Designing a minibinder against a thioredoxin domain protein

The target was thioredoxin domain-containing protein 8 isoform X5, from Catarrhini.

Target sequence: MVQIINDMNEFKTFLTAAGHKLAVVEFSSKWCGPCKRMVPVFHAMSVKYQNVFFANVDVNNSPELAETCHIKTIPTFQMFKKSQKDLVSEQHFCIASRAAVMP

Starting binder: QKESLKIIFEIMMEIAEALIDEIYEENGDDPDAGLEIIVPFEDGSVQTLDIEKIKKKSKEELRKKIKEFLNKPLKYAKENQ

Predicted starting complex, target first:
Amino acid sequence: MVQIINDMNEFKTFLTAAGHKLAVVEFSSKWCGPCKRMVPVFHAMSVKYQNVFFANVDVNNSPELAETCHIKTIPTFQMFKKSQKDLVSEQHFCIASRAAVMP
Amino acid sequence: QKESLKIIFEIMMEIAEALIDEIYEENGDDPDAGLEIIVPFEDGSVQTLDIEKIKKKSKEELRKKIKEFLNKPLKYAKENQ
């Protein structure tokens, strides 16, 4: 299921709950056309990959979180997974659409 | 390790394909629409695929290019085992 993240504390709690499992976070806006069309795709993925944590951040509701995560465009998908070699290090994967620049 | 990377690449590929379809469904509001993909390697380095002007390329060429790019971290891990 897709968890809604509203601030930095919820983001940190989400990543901690994921632990060593993969976490996928979508950064989006309800005013963003491409973001709206990704909603059913992201939801379907959350059902398909039951061992993976999925979350959404609305960048208008959480601008400080978007800035901290270095979000420049939307939609952007960031993936986080702790390394087996170093339990505190996270590997970050990113896919970003460069059609729209964040306000 | 390798199983985790395979799942990550499956998810990234699904997202990339959906974003490509989305950009193609937009009626040319941004002719320079692009896609940026960033992957980390085991040595701590990152590599970036920056695809510009997506609408000027075929979907098949884009899928092939992205798939080849996403396989690089797996190849690197195999070579440095």
């Amino acid at each position: 299921m897709v968890q809604i993240i509203n601030d930095m504390n919820e983001f940190k709690t989400f990543l901690t709950a994921a632990g060593h499992k993969l976490a996928v976070v979508e950064f989006s806006s309800k005013w963003c056309g491409p973001c709206k069309r990704m909603v059913p795709v992201f939801h379907a993925m959350s059902v398909k990959y039951q061992n993976v944590f999925f979350a959404n951040v609305d960048v208008n509701n959480s601008p400080e979180l978007a800035e901290t995560c270095h979000i420049k465009t939307i939609p952007t998908f960031q993936m986080f997974k702790k390394s087996q070699k170093d339990l505190v290090s996270e590997q970050h994967f990113c896919i970003a659409s460069r059609a729209a620049v964040m306000p | 390790q390798k199983e985790s990377l395979k799942i990550i690449f499956e998810i990234m590929m699904e997202i990339a394909e959906a974003l490509i379809d989305e950009i193609y469904e937009e009626n040319g509001d941004d002719p320079d629409a692009g896609l940026e993909i960033i992957v980390p390697f085991e040595d701590g380095s990152v590599q970036t695929l920056d695809i510009e002007k997506i609408k000027k390329k075929s979907k098949e060429e884009l899928r092939k290019k992205i798939k080849e790019f996403l396989n690089k971290p797996l190849k690197y891990a195999k070579e440095n085992q």

All structures and outcomes were computed rather than measured, with each effect judged by comparing predicted interfaces.

1. The binder swaps I15M/L19K/P40N gave a large predicted loss against the starting design, the first baseline. M15 kept target M45 and F77 but lost I95, and K19 left target M38 and F77 to hydrogen-bond with S97. N40 gained a backbone hydrogen bond to target H92 but gave up Q91 and F93. A charge at 19 probably suited the nonpolar patch poorly, although no swap was tested alone.

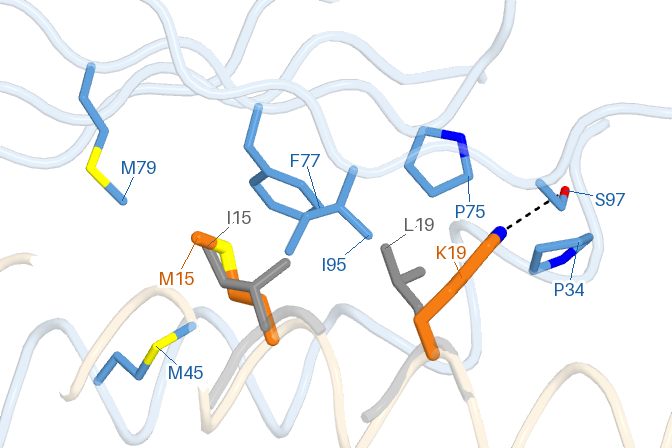
I15M/L19K near target M45, F77, I95 and S97, with old side chains gray, new ones orange and target residues blue. The close-ups each come from a single predicted structure, whose polar contacts are dashed; only those that persist from model to model count as bonds in the text.

2. Q1L/S4W/A33Y left predicted binding about the same. Where serine had only grazed target K81, W4 spread across K21, L22, N51 and K81. Y33 settled against target A99 and L1 brushed Q91, while binder L19 lost target F77. The added surface brought no net advantage, and the baseline stayed.

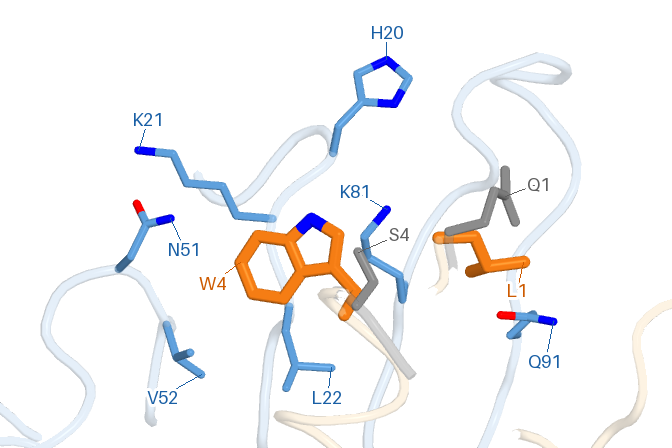
Q1L/S4W with target K21, L22, N51, K81 and Q91.

3. With E10P/I11Y/L19V, the design was far less likely to bind, by the model, and could not be placed reliably. In the baseline, I11 had nestled among target M45, Y49, V52 and M79. Proline may have disrupted the binder's first helix, or tyrosine may have crowded that pocket.

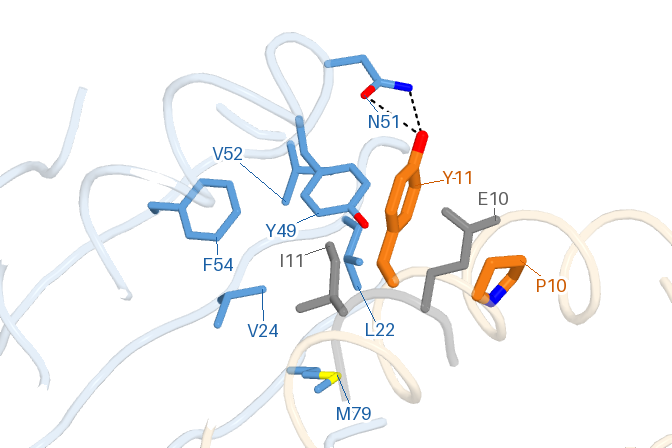
E10P/I11Y with target Y49, V52, F54 and M79.

4. A large predicted loss followed L35E/I37F/D50G, in the binder's strands. F37 still lay against target I95, but position 35 traded that residue for a hydrogen bond to S97. Target R98 lost both its salt bridge to binder D50 and its backbone hydrogen bond to G34, suggesting that this end of the strand pairing had loosened.

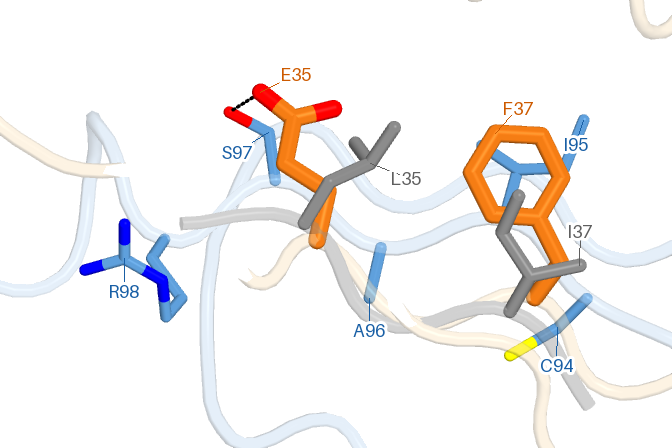
L35E/I37F beside target C94 through R98.

5. The mutant I7K/F9M/I37T was much less likely to bind, by the model. K7 only skimmed target Y49, and T37 only skimmed I95, where each isoleucine had made firm contact. Binder E10 also lost its hydrogen bond to target Y49. Position 9 stayed off the interface, so the two polar replacements were the likelier causes.

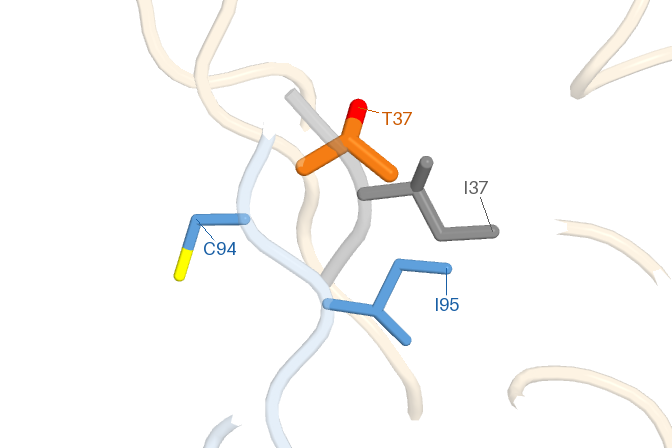
I37T with target C94 and I95.

6. I8S/E26N/E36L made little difference to the prediction and was not kept. S8 retained only a trace of isoleucine's packing against target L22, M79 and F93. N26 touched target R37 without the former salt bridge, and L36 lost the backbone hydrogen bond to target A96. New contacts from binder S4 to target K81 and from I11 to target V24 may have compensated.

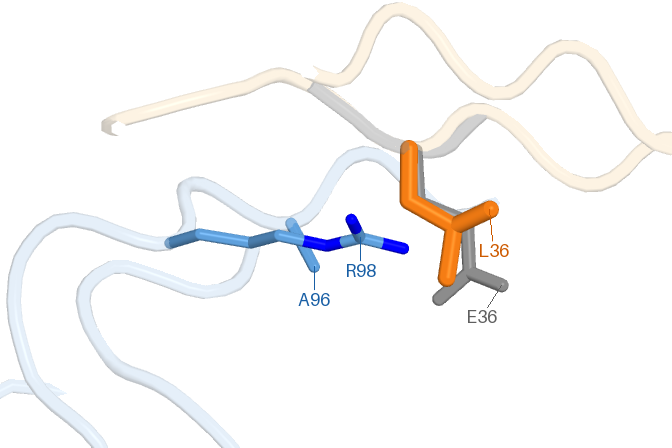
E36L with target A96 and R98.

7. I8S/E22D/T48I produced a predicted gain and became the baseline. Here S8 rested against target M79 and F93 and hydrogen-bonded to H92, which an isoleucine side chain cannot do. The shorter D22 let go of target P34 but kept the salt bridge to R37, and I48 made no lasting contact. Binder M12 also reached target C94. The serine's bond may have helped, though I8S had brought no gain with its earlier partners.

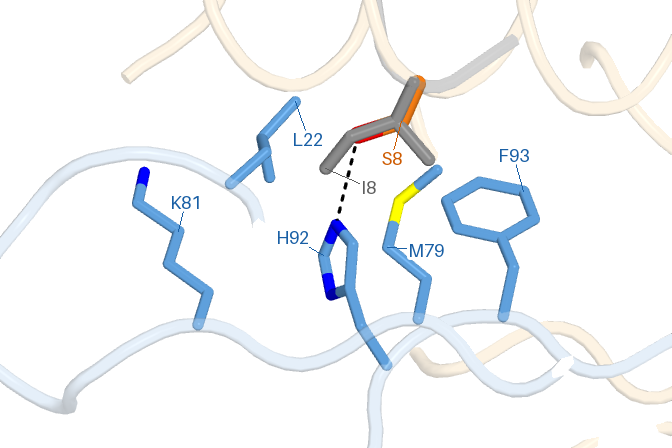
I8S among target L22, M79, H92 and F93.

8. L19I/L35M/I38M made binding less likely, by the model. I19 kept target S97 but lost M38 and F77, while M35 shifted from target S97 to I95. M38 held its backbone hydrogen bond to target C94 without the accompanying packing. Since all three swaps stayed nonpolar, side-chain shape seemed to matter.

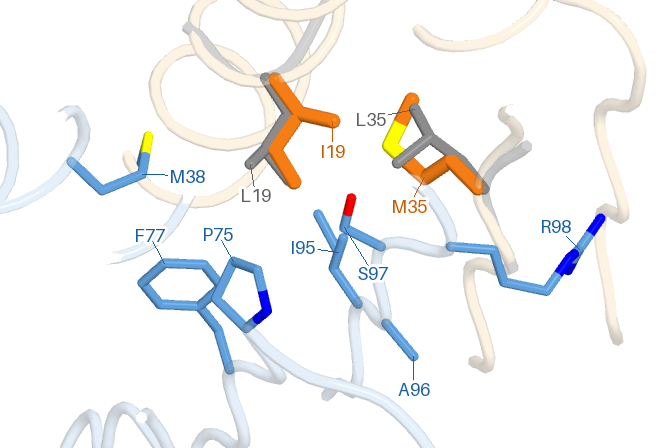
L19I/L35M with target M38, F77, I95 and S97.

9. For E10S/M12A/K57Y, the result was a predicted loss. M12 had spanned target M79, F93, C94 and I95, whereas alanine reached only F93, probably leaving a gap in the interface. Binder S8 also lost target M79 and its hydrogen bond to H92. S10 lay against target Y49, and Y57 stayed clear of the target.

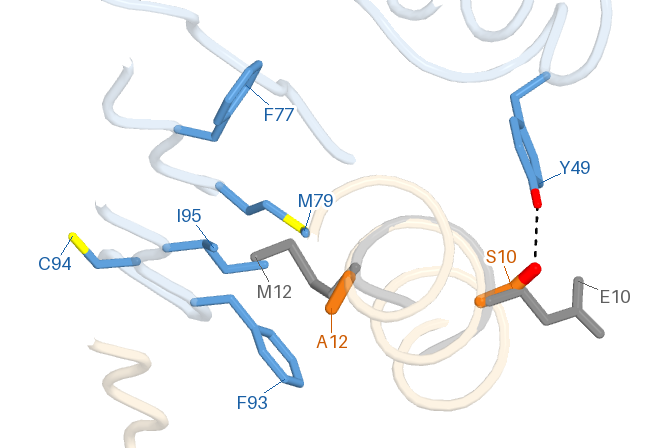
E10S/M12A with target Y49, M79, F93, C94 and I95.

10. I15Q/D22I/D29F brought a large predicted loss, and no dependable binding arrangement emerged. Glutamine put a polar amide where I15 had met target M45, F77 and I95, and I22 removed the charge that had paired with target R37. Either could have been costly, while position 29 had made no stable contact.

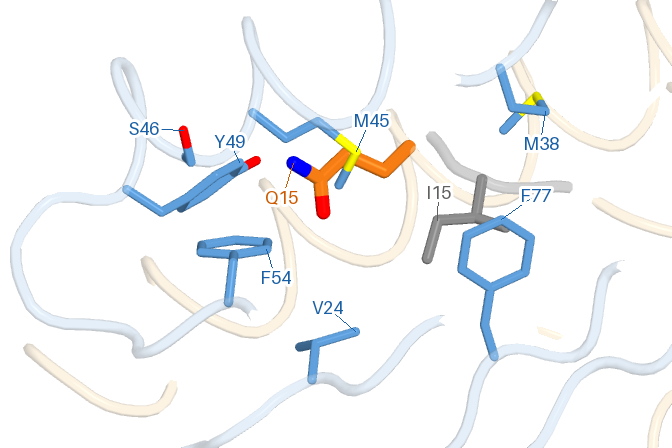
I15Q laid onto the baseline's pose, with target M38, M45, F54 and F77.

11. The model rated L5F/D22M/D30E far less likely to bind. M22 covered target P34, R37 and M38 but could not form aspartate's salt bridge. F5 gained packing against target H92, while E30 slipped off A100. Together with the previous mutant, this suggested that nonpolar bulk was a poor substitute for an acid at 22.

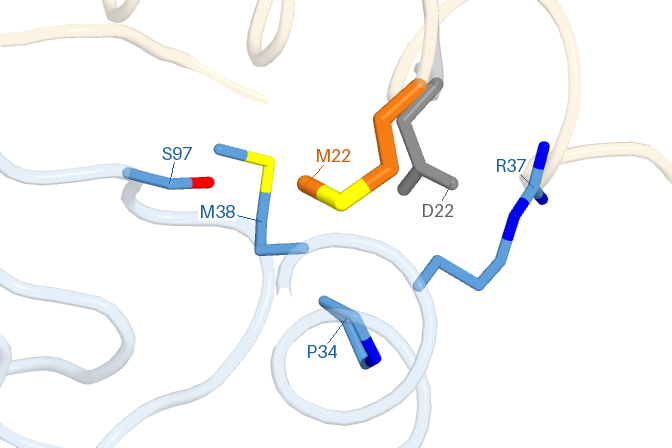
D22M with target P34, R37 and M38.

12. E10R/I23V/A33E led to a large predicted loss. R10 and E33 made closer contact than before with target Y49 and A99, respectively, and position 23 remained off the interface. Elsewhere, binder S8 lost target M79 and H92, and M12 lost target C94. These indirect changes did not clearly explain so large an effect.

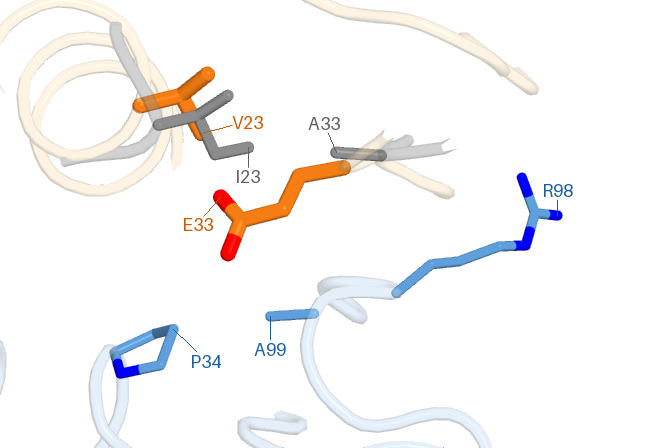
I23V/A33E with target P34, R98 and A99.

13. With E10K/A16R/I38V, binding was much less likely, by the model. R16 brought a bulky, charged side chain against nonpolar target I95, and V38 lost the backbone hydrogen bond and most of the packing at target C94. K10 merely brushed target Y49, as glutamate had, and binder S8 again lost target M79 and H92. Disturbed strand pairing was one plausible cause.

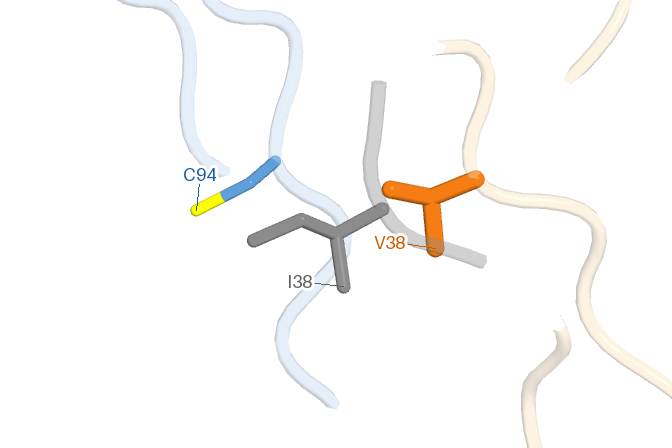
I38V beside target C94.

14. L5Y/I37P/D50H gave a large predicted loss. P37 scarcely reached target I95, and proline generally fits poorly within a strand. H50 gave up the salt bridge to target R98, although binder E36 formed one instead. Y5 leaned on target H92, which lost its hydrogen bond to binder S8. As with threonine, looser packing at 37 may have contributed.

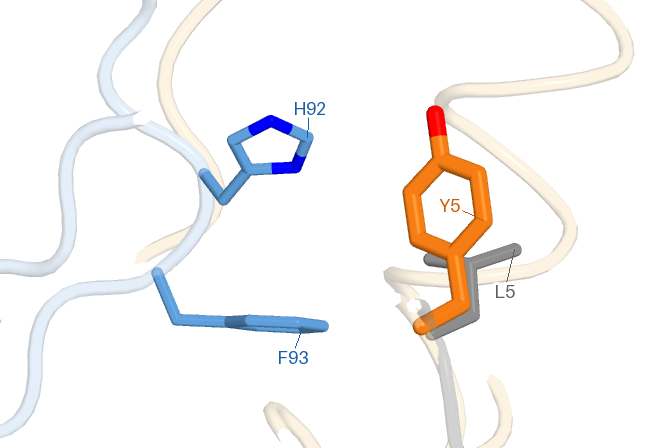
L5Y with target H92 and F93.

15. S4I/E14A/D30N was more likely to bind, by the model, and was carried forward as the baseline. Loop residue 30 moved from target A100 to A99 and V101. I4 lost serine's hydrogen bond to target K81, and A14 surrendered a salt bridge to target K48 and a hydrogen bond to Y49, which bonded to binder E10 instead. Those polar links appeared dispensable here, but the contacts did not single out a source of the gain.

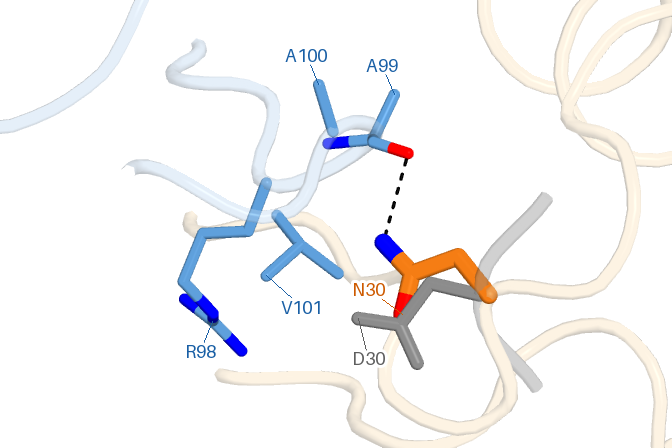
D30N beside target R98 through V101.

16. A predicted loss came with I7T/D32N/V39Y. T7 kept target Y49 and added L22, Y39 kept target F93 and added H92, and N32 remained marginal. However, binder S8, M12 and N30 lost target F93, C94 and V101, respectively. The larger ring at 39 may have displaced nearby helix contacts.

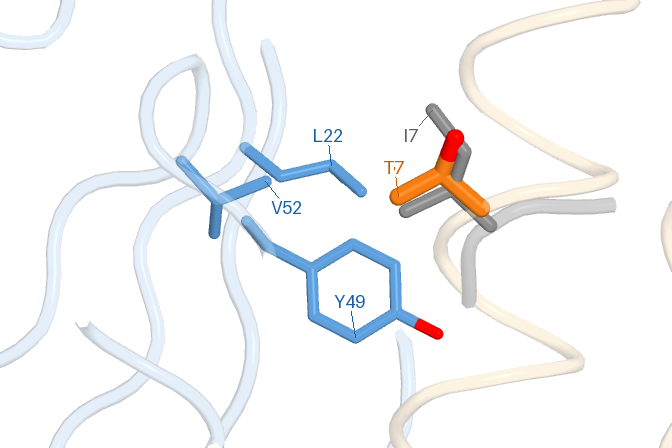
I7T with target L22, Y49 and V52.

17. A14E/E26N/V39Y was less likely to bind, by the model. E14 recovered its bonds to target K48 and Y49, N26 still touched target R37, and Y39 hydrogen-bonded to target H92. Yet binder E10 lost its bond to target Y49, and S8 and M12 again lost target F93 and C94. That repetition pointed toward the shared tyrosine without isolating it.

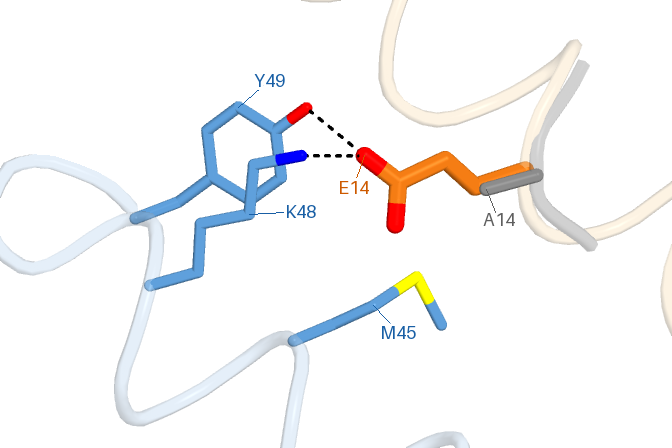
A14E with target M45, K48 and Y49.

18. I11F/E36R/E52D resulted in a large predicted loss. F11 left target Y49 and V52 for V24, F42, M45 and F54, while binder L19 lost target F77. R36 kept its backbone hydrogen bond but put a positive charge near target R98, with which binder D52 now paired. Repulsion, or a helix shifted by the larger ring, could have outweighed the new contacts.

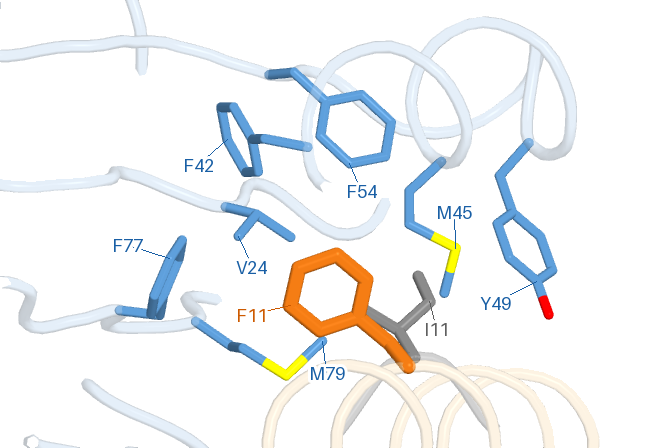
I11F among target V24, F42, M45, F54 and M79.

19. The model found E26N/D29E/E36L far less likely to bind. N26 stayed against target R37, E29 added a salt bridge to it, and L36 kept the backbone bond to target A96. Binder N30, I38 and P40, however, lost packing against target V101, C94 and F93, respectively. E26N/E36L had been tolerated in mutant 6, so D29E or the changed baseline may have made the difference.

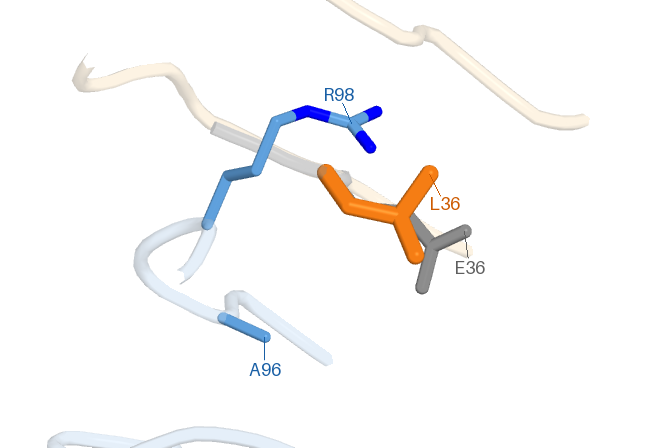
E36L beside target A96 and R98.

The best design was mutant 15, which combined I8S/E22D/T48I with S4I/E14A/D30N. It was far more likely to bind than the start, by the model, and its interface was predicted with confidence.

Final binder: QKEILKISFEIMMAIAEALIDDIYEENGDNPDAGLEIIVPFEDGSVQILDIEKIKKKSKEELRKKIKEFLNKPLKYAKENQ

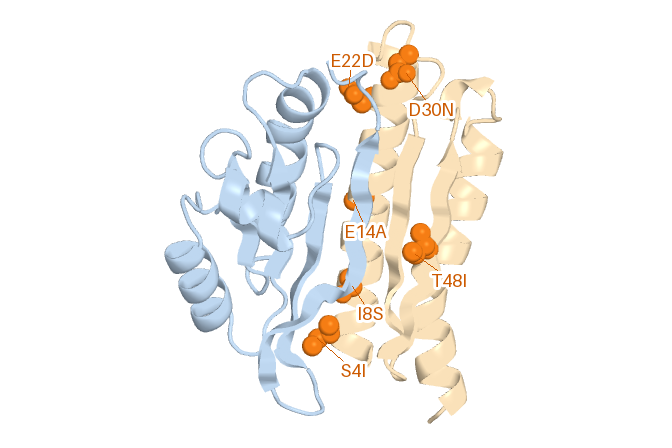
The final complex, with the target pale blue, the binder pale orange and side chains that differ from the start as orange spheres.

The predictions favored a nonpolar helix face, with binder I11, M12, I15, A18 and L19 covering target M38, V41, M45, Y49, F77, M79, F93 and I95. At its ends they favored I7 against target Y49, a small hydrogen-bonding serine at 8 near target H92, and an acid at 22 facing target R37. Alanine sufficed at 14.

Alongside the helix, the favored binder paired the backbone of G34, E36 and I38 with target R98, A96 and C94. Nonpolar side chains at 37 to 40 covered target H92 to I95, D50 met target R98, and a neutral N30 lay against target A99 and V101.

Because swaps always came in groups, the cautions remained inferences. The predictions disfavored polar or charged residues at binder positions 15, 19 and 37, a small residue at 12, aromatic rings at 11 and 39, proline within the helix or strand, removal of the acids at 22 and 50, and positive charge beside target R98.